Nanobody design against spore-associated protein A

The target is spore-associated protein A from Streptosporangiales, possibly a single domain of it: MSLRTKIQAGLTCAVITAATVMTAANPAAATGGTCGSGYNFLKSYPLKSVFSSSIPGELSIYYNSSTGKNCAITRAKAAWDGKAQNIYVSLSDGGSPAALDPPAGSSKNYRYYAGPVYKYLKGKCVYAIGYLEYGGISYSAHAYEVHCG

The starting nanobody, numbered sequentially like the target: QVQLQESGGGLVMTGGSLRLSCAVSGRTFLLTLVAWFRQAPGKEREFVSGMNWIFGSTYSADSVKDRFTISRDKTKNTVYLQMNSLKPEDTAVYYCAAAKYFSKATLGRPEYYDYWGQGTQVTVSS

Folding the sequences together gives this model.
Amino acid sequence: MSLRTKIQAGLTCAVITAATVMTAANPAAATGGTCGSGYNFLKSYPLKSVFSSSIPGELSIYYNSSTGKNCAITRAKAAWDGKAQNIYVSLSDGGSPAALDPPAGSSKNYRYYAGPVYKYLKGKCVYAIGYLEYGGISYSAHAYEVHCG
Amino acid sequence: QVQLQESGGGLVMTGGSLRLSCAVSGRTFLLTLVAWFRQAPGKEREFVSGMNWIFGSTYSADSVKDRFTISRDKTKNTVYLQMNSLKPEDTAVYYCAAAKYFSKATLGRPEYYDYWGQGTQVTVSS
């Protein structure tokens, strides 16, 4: 019990702590997926099209130095949650089969995010695609030969 | 930096079938759309059929959608156009085309395709 809690019978400190935790909560984390513990953020790539100036989503790339794995997630931005269609992510070393979400041949239509997908890429460059559709237009990011190491 | 090479054209009788191939090579990572166009003498290039390169969804012109089928061999980066019940009006040079960006509204617009093959002649005897 803190010294300030003694002044107000201890209840004010617990209330302040609970309010601080609630105001620090990030609602986007509930919709955006996660790579899990040990993954550090590297970069996000905006999903773009030549047919529109909108940027409805992003491809995010992460790395876990303990495992040597990269992780990738494609996320719609909040304004496109549930409106975006066919969200997709791929991650590869440029030569071997990619880690995909949804998997090859799937009919799944993701509306919020795709991934996480993982690949062991220590000492290699990252090749990743983020993709979604909105209003009959595709928006994509192509991370080509990046984060080498 | 993408190359497209068509094959499989030739002479065929009315009612016959033919399968065109388009070999796609180079930086295919960049593509979102591969399509077939055709051009008869004295006419504009017209859209025949297309495929979303990521998801494999297909689109066909109304004039051919019950007779032509686009498909893909993922292991060879090859797109096919199966043409059945061929008619003399299907006579044309058939072109494979590819685009880095996809829009349903511009599928039939040749100016939105970044890469083109040399074409293959299809002749349906009348």

All structures and binding changes here are computed predictions, unconfirmed by measurement.

Q: With T changed to M at position 32, is the nanobody predicted to bind less well than the template (the best design so far, here the starting one)?

A: Yes, less well. In CDR1, T32 only grazes target S138, while the longer methionine reaches target I129, Y131 and H142. However, binder Y101 loses target F51, and binder K104 loses its backbone hydrogen bond to target G136. The added bulk may unseat CDR3.

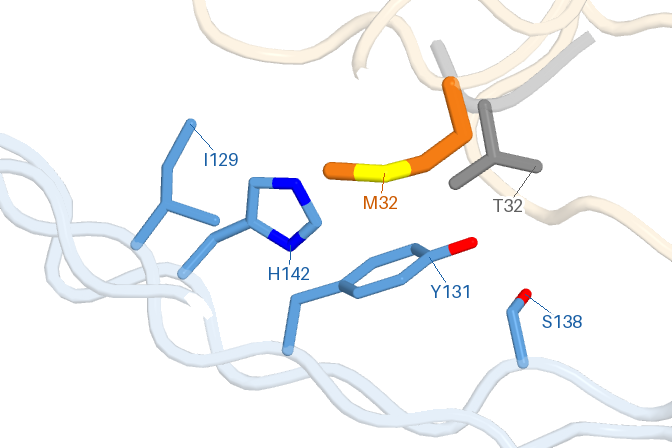
T to M at position 32 near target I129, Y131, S138 and H142, with the old side chain gray, the new one orange and target residues blue. Dashes in these pictures mark polar contacts in a single prediction; the text follows the consensus of the predictions, so the two can differ.

Q: I'm curious: does S to I at position 103 leave the target bound more firmly in the prediction?

A: No, far less firmly. The small serine in CDR3 rests against target F51, and with isoleucine the nanobody has no reliable placement. A greasy side chain might seem to suit an aromatic neighbor, but this one may not fit.

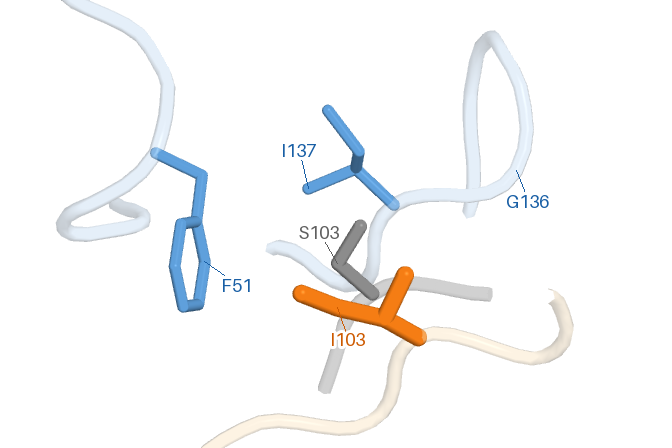
S to I at position 103, with target F51, G136 and I137.

Q: In which direction does S to T at position 103 push predicted binding?

A: Downward. Threonine keeps target F51 and adds I137, while binder I54 picks up target I129, so the contacts do not explain the decline. Both threonine and isoleucine branch close to the backbone, which this loop may accommodate poorly.

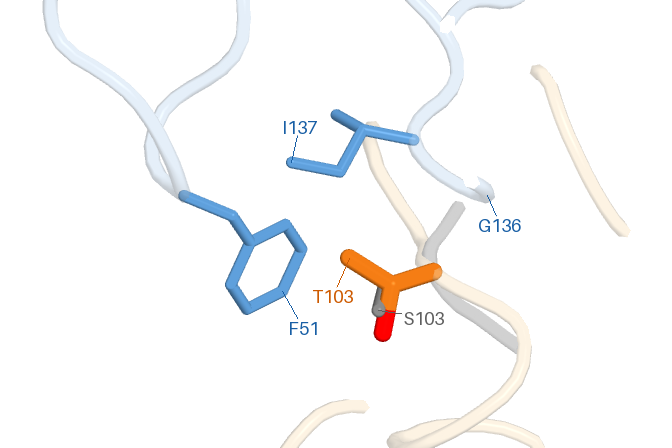
S to T at position 103, with target F51, G136 and I137.

Q: Is a variant with R to S at position 27, F to V at position 29 and I to R at position 54 expected to bind less well than the template?

A: Yes, less well. In CDR1, serine gives up arginine's contact with target Y144. F29 covers target A128, I129, H142 and Y144, of which valine keeps only I129. In CDR2, the arginine retains target Y88 but loses Y131. Binder L30 gains target Y144, yet the nonpolar contact shrinks overall. That is a plausible cause, though no single change can be blamed.

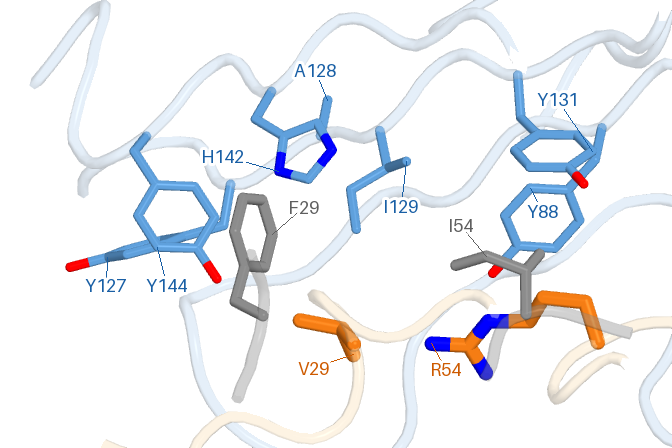
F to V at position 29 and I to R at position 54, with target Y88, I129, Y131, H142 and Y144.

Q: Does L to F at position 30 give a firmer predicted hold on the target?

A: Yes, firmer. Leucine in CDR1 just brushes target H142, whereas phenylalanine lies against both H142 and Y144. A flat ring probably suits these two aromatic side chains better. This variant becomes the template.

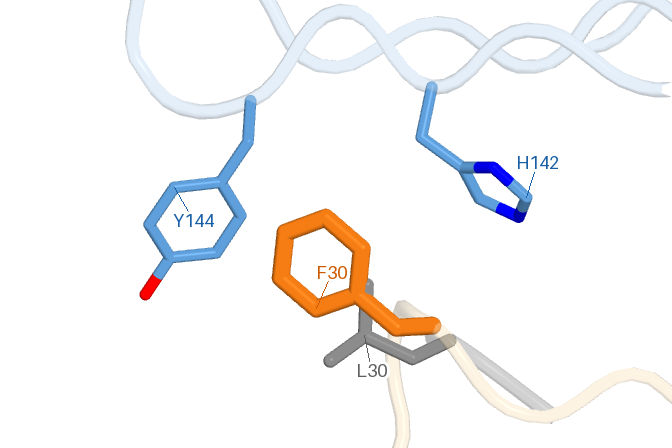
L to F at position 30, with target H142 and Y144.

Q: Which way does F to Y at position 102 move computed binding?

A: Upward. Both CDR3 residues lean on target S138 and hydrogen bond to it through their own backbone, including a backbone-to-backbone link. The added hydroxyl makes no evident new contact, so the gain is unexplained. Y102 joins F30 in the template.

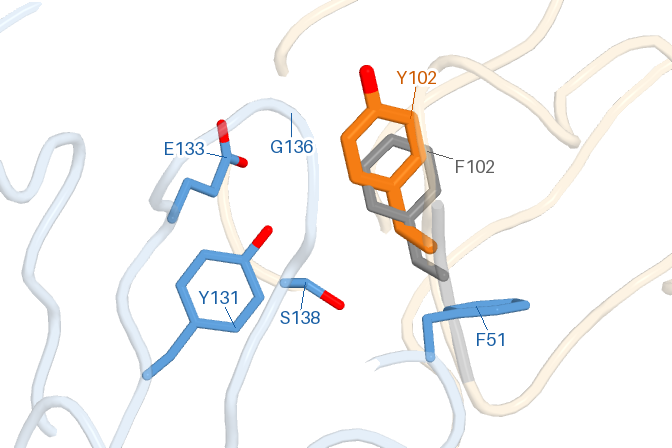
F to Y at position 102, with target F51, Y131, E133, G136 and S138.

Q: Does F to W at position 29 make predicted binding weaker than the template's?

A: Yes, weaker. F29 now spans target Y127, A128, I129, H142, A143 and Y144, a largely nonpolar patch of strands. Tryptophan touches the same residues, so the contacts give no reason, though its larger ring may fit less comfortably.

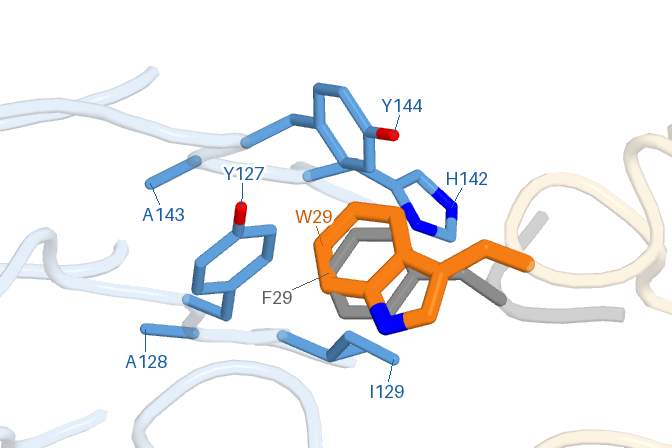
F to W at position 29, with target Y127, A128, I129, H142, A143 and Y144.

Q: Would you expect F to G at position 55 to leave the target bound more firmly?

A: No, about as firmly in the prediction. F55 in CDR2 touches target N86, Y88, P102 and Y131, and glycine keeps no lasting contact. The ring apparently contributes little overall despite its many neighbors. The template retains F55.

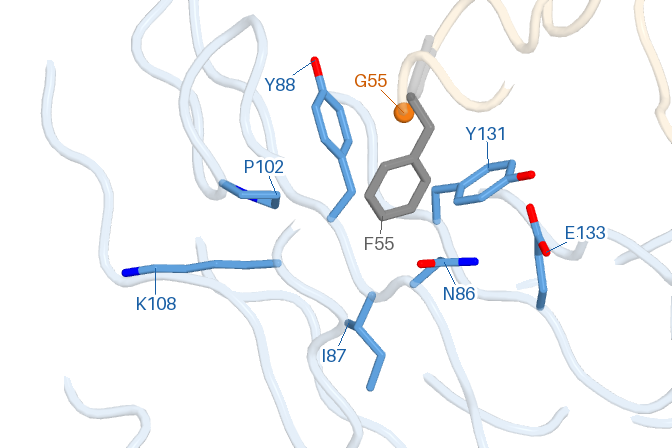
F to G at position 55, with target N86, Y88, P102 and Y131.

Q: Where do F to S at position 30, F to M at position 55 and Y to P at position 101 together take predicted binding?

A: Sharply downward. In the template, F30 meets target H142 and Y144, F55 sits by target Y88 and Y131, and Y101 in CDR3 covers the target loop of S49, V50 and F51. The variant has no dependable bound arrangement. Losing the rings at positions 30 and 101 could remove two supports, but the effects cannot be separated.

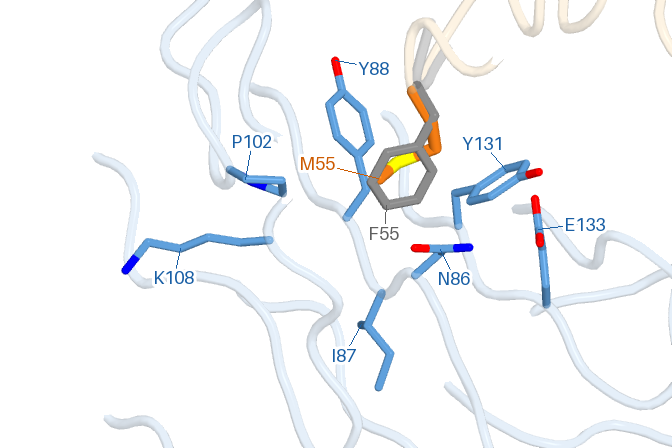
F to M at position 55, with target N86, Y88, P102 and Y131.

Q: Is a variant with F to T at position 29, F to Y at position 55 and Y to L at position 112 modelled to bind less well?

A: Yes, much less well. Threonine only skims target I129 and H142, leaving most of F29's patch. Y55 loses target Y88 but adds a hydrogen bond to the backbone of target I87. In CDR3, L112 keeps tyrosine's contact with target F51. The lost ring at position 29 is the likeliest cause, although it is not tested alone here.

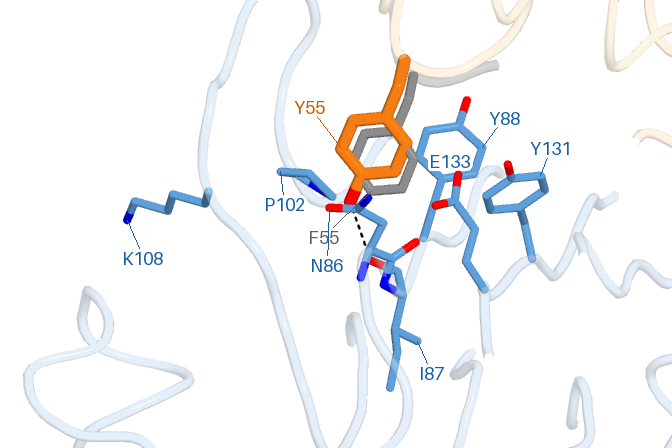
F to Y at position 55, with target N86, I87, Y88, P102 and Y131.

Q: Do F to V at position 55, Y to H at position 102 and K to L at position 104 tighten the predicted grip?

A: Yes, they do. Valine keeps target Y88 and Y131 while releasing N86 and P102. Histidine preserves the backbone pairing with target S138, and its side chain now supplies a hydrogen bond to that residue. In CDR3, leucine, like lysine, touches target G136 and pairs with its backbone.

Binder I54 also gains target I129, and binder S103 moves from target F51 to I137. Histidine's polar ring may suit the serine, but the credit belongs to the set. All three changes enter the template.

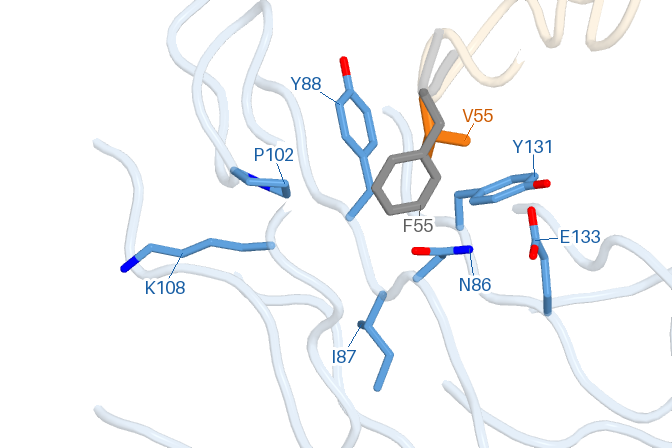
F to V at position 55, with target N86, Y88, P102 and Y131.

Q: In which direction does N to S at position 52 push computed binding?

A: Far downward. N52 in CDR2 hydrogen bonds to target Y131, and with serine no trustworthy complex emerges. Serine is polar too, but may be too short to make the same bond.

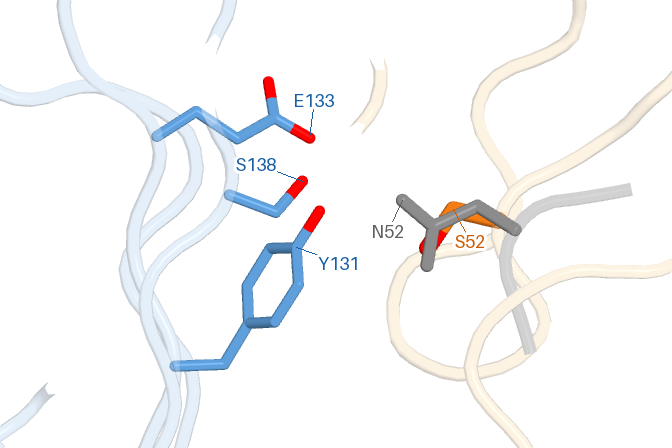
N to S at position 52, with target Y131, E133 and S138.

Q: With K to P at position 100, is the nanobody predicted to bind less well than the template?

A: Yes, far less well. K100 in CDR3 has no persistent target contact, yet proline leaves the nanobody's placement uncertain. Proline restricts the backbone, so it may distort the neighboring stretch that carries binder Y101 and H102.

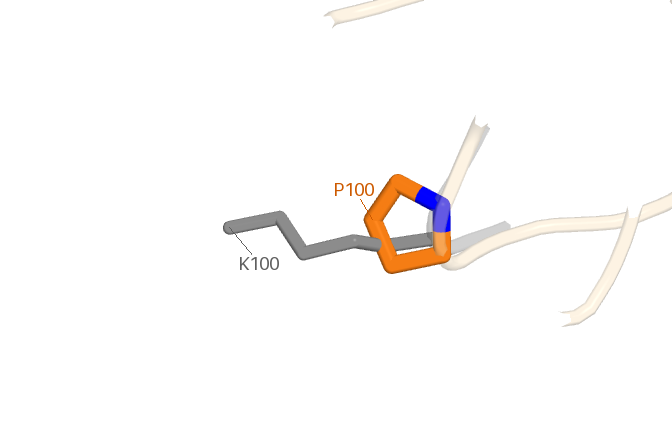
K to P at position 100, with no target residue close enough to be drawn.

Q: I wonder whether F to Y at position 30 leaves the target bound more firmly in the prediction. Does it?

A: No, much less firmly. F30 nestles against target H142 and Y144, while the tyrosine variant finds no convincing position. Its only addition is a hydroxyl, which may lack room or a hydrogen-bonding partner here.

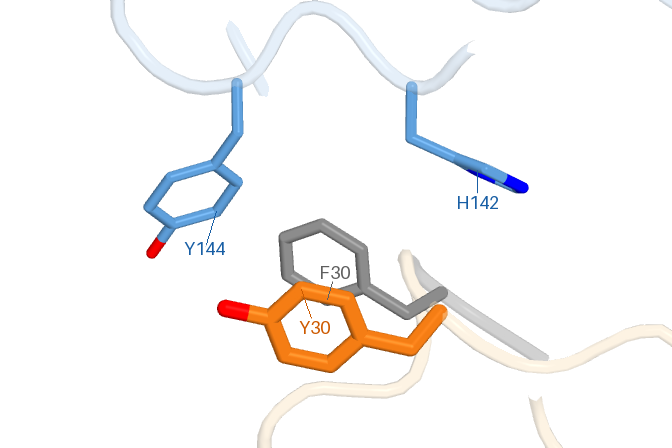
F to Y at position 30 near target H142 and Y144, with the variant overlaid on the template's pose.

Q: Which way does L to P at position 104 shift expected binding?

A: Steeply downward. Proline still touches target G136, but the backbone hydrogen bond disappears, as might be expected of a residue with no amide hydrogen. Binder H102 trades its side-chain bond to target S138 for one from its backbone, and binder I54 loses target I129. Lysine and leucine both keep the G136 bond, suggesting that the backbone matters most here.

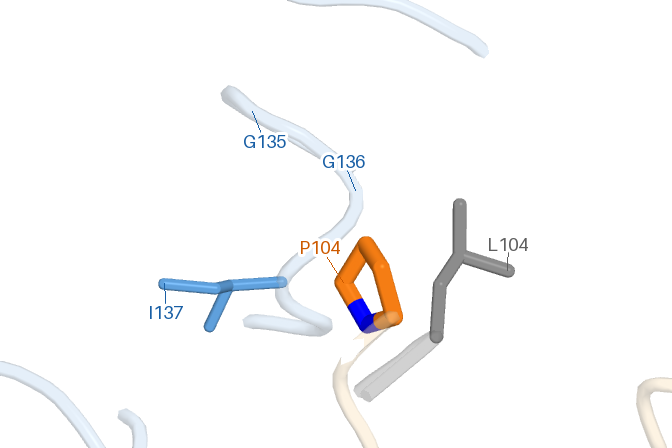
L to P at position 104, with target G135, G136 and I137.

Q: Does F to Y at position 29 yield a variant predicted to bind less well than the template?

A: Yes, far less well. F29 covers its broad patch and now also hydrogen bonds through its backbone to target H142. Tyrosine retains only target Y127, the nanobody shifts position, and binder V55 loses target Y88. The hydroxyl probably cannot be accommodated where phenylalanine sits.

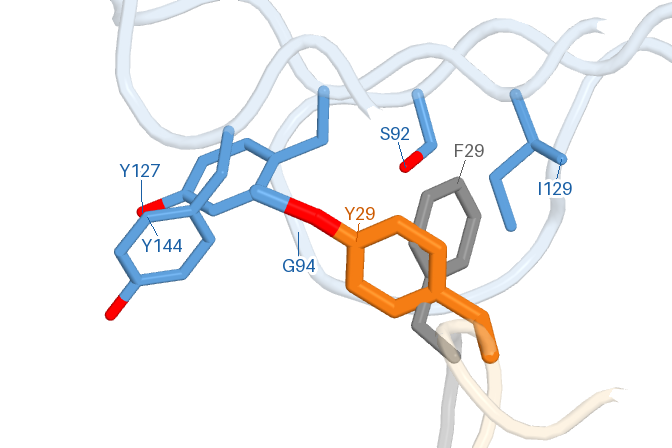
F to Y at position 29 near target Y127, I129 and Y144, with the template overlaid on the variant's pose.

The best design overall carries L to F at position 30, F to V at position 55, F to H at position 102 (by way of Y) and K to L at position 104. It is predicted to bind far better than the starting nanobody, with a confidently modelled interface.

Its sequence is: QVQLQESGGGLVMTGGSLRLSCAVSGRTFFLTLVAWFRQAPGKEREFVSGMNWIVGSTYSADSVKDRFTISRDKTKNTVYLQMNSLKPEDTAVYYCAAAKYHSLATLGRPEYYDYWGQGTQVTVSS

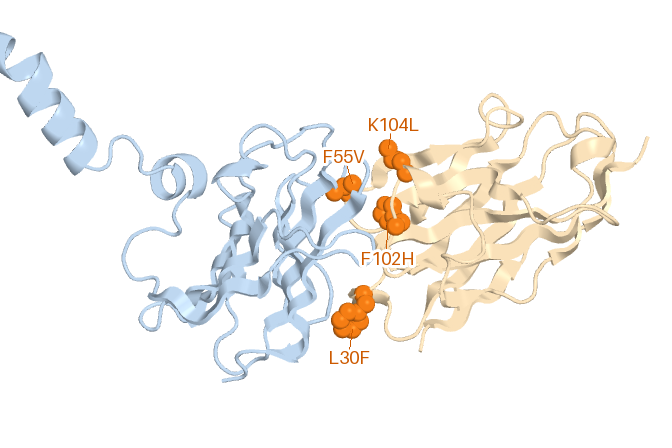
The whole final complex, with the target pale blue, the binder pale orange and side chains that differ from the start as orange spheres.

The predictions favor phenylalanine at binder positions 29 and 30, covering the target strands around I129, H142 and Y144. In CDR2, they favor asparagine at position 52 for its hydrogen bond to target Y131. Nonpolar I54 and V55 lie against target Y88 and Y131, although position 55 tolerates losing its side chain.

In CDR3, the favored design pairs the backbone of positions 102 and 104 with target S138 and G136, with a ring capable of hydrogen bonding at 102 and a small serine at 103. Binder Y101, T106 and Y112 surround target F51, though their individual importance is untested.

The predictions argue against tyrosine at position 29 or 30, tryptophan at 29, methionine at 32, serine at 52, threonine or isoleucine at 103, and proline at 100 or 104. They favor close fit and intact backbone hydrogen bonds over simply touching more of the target.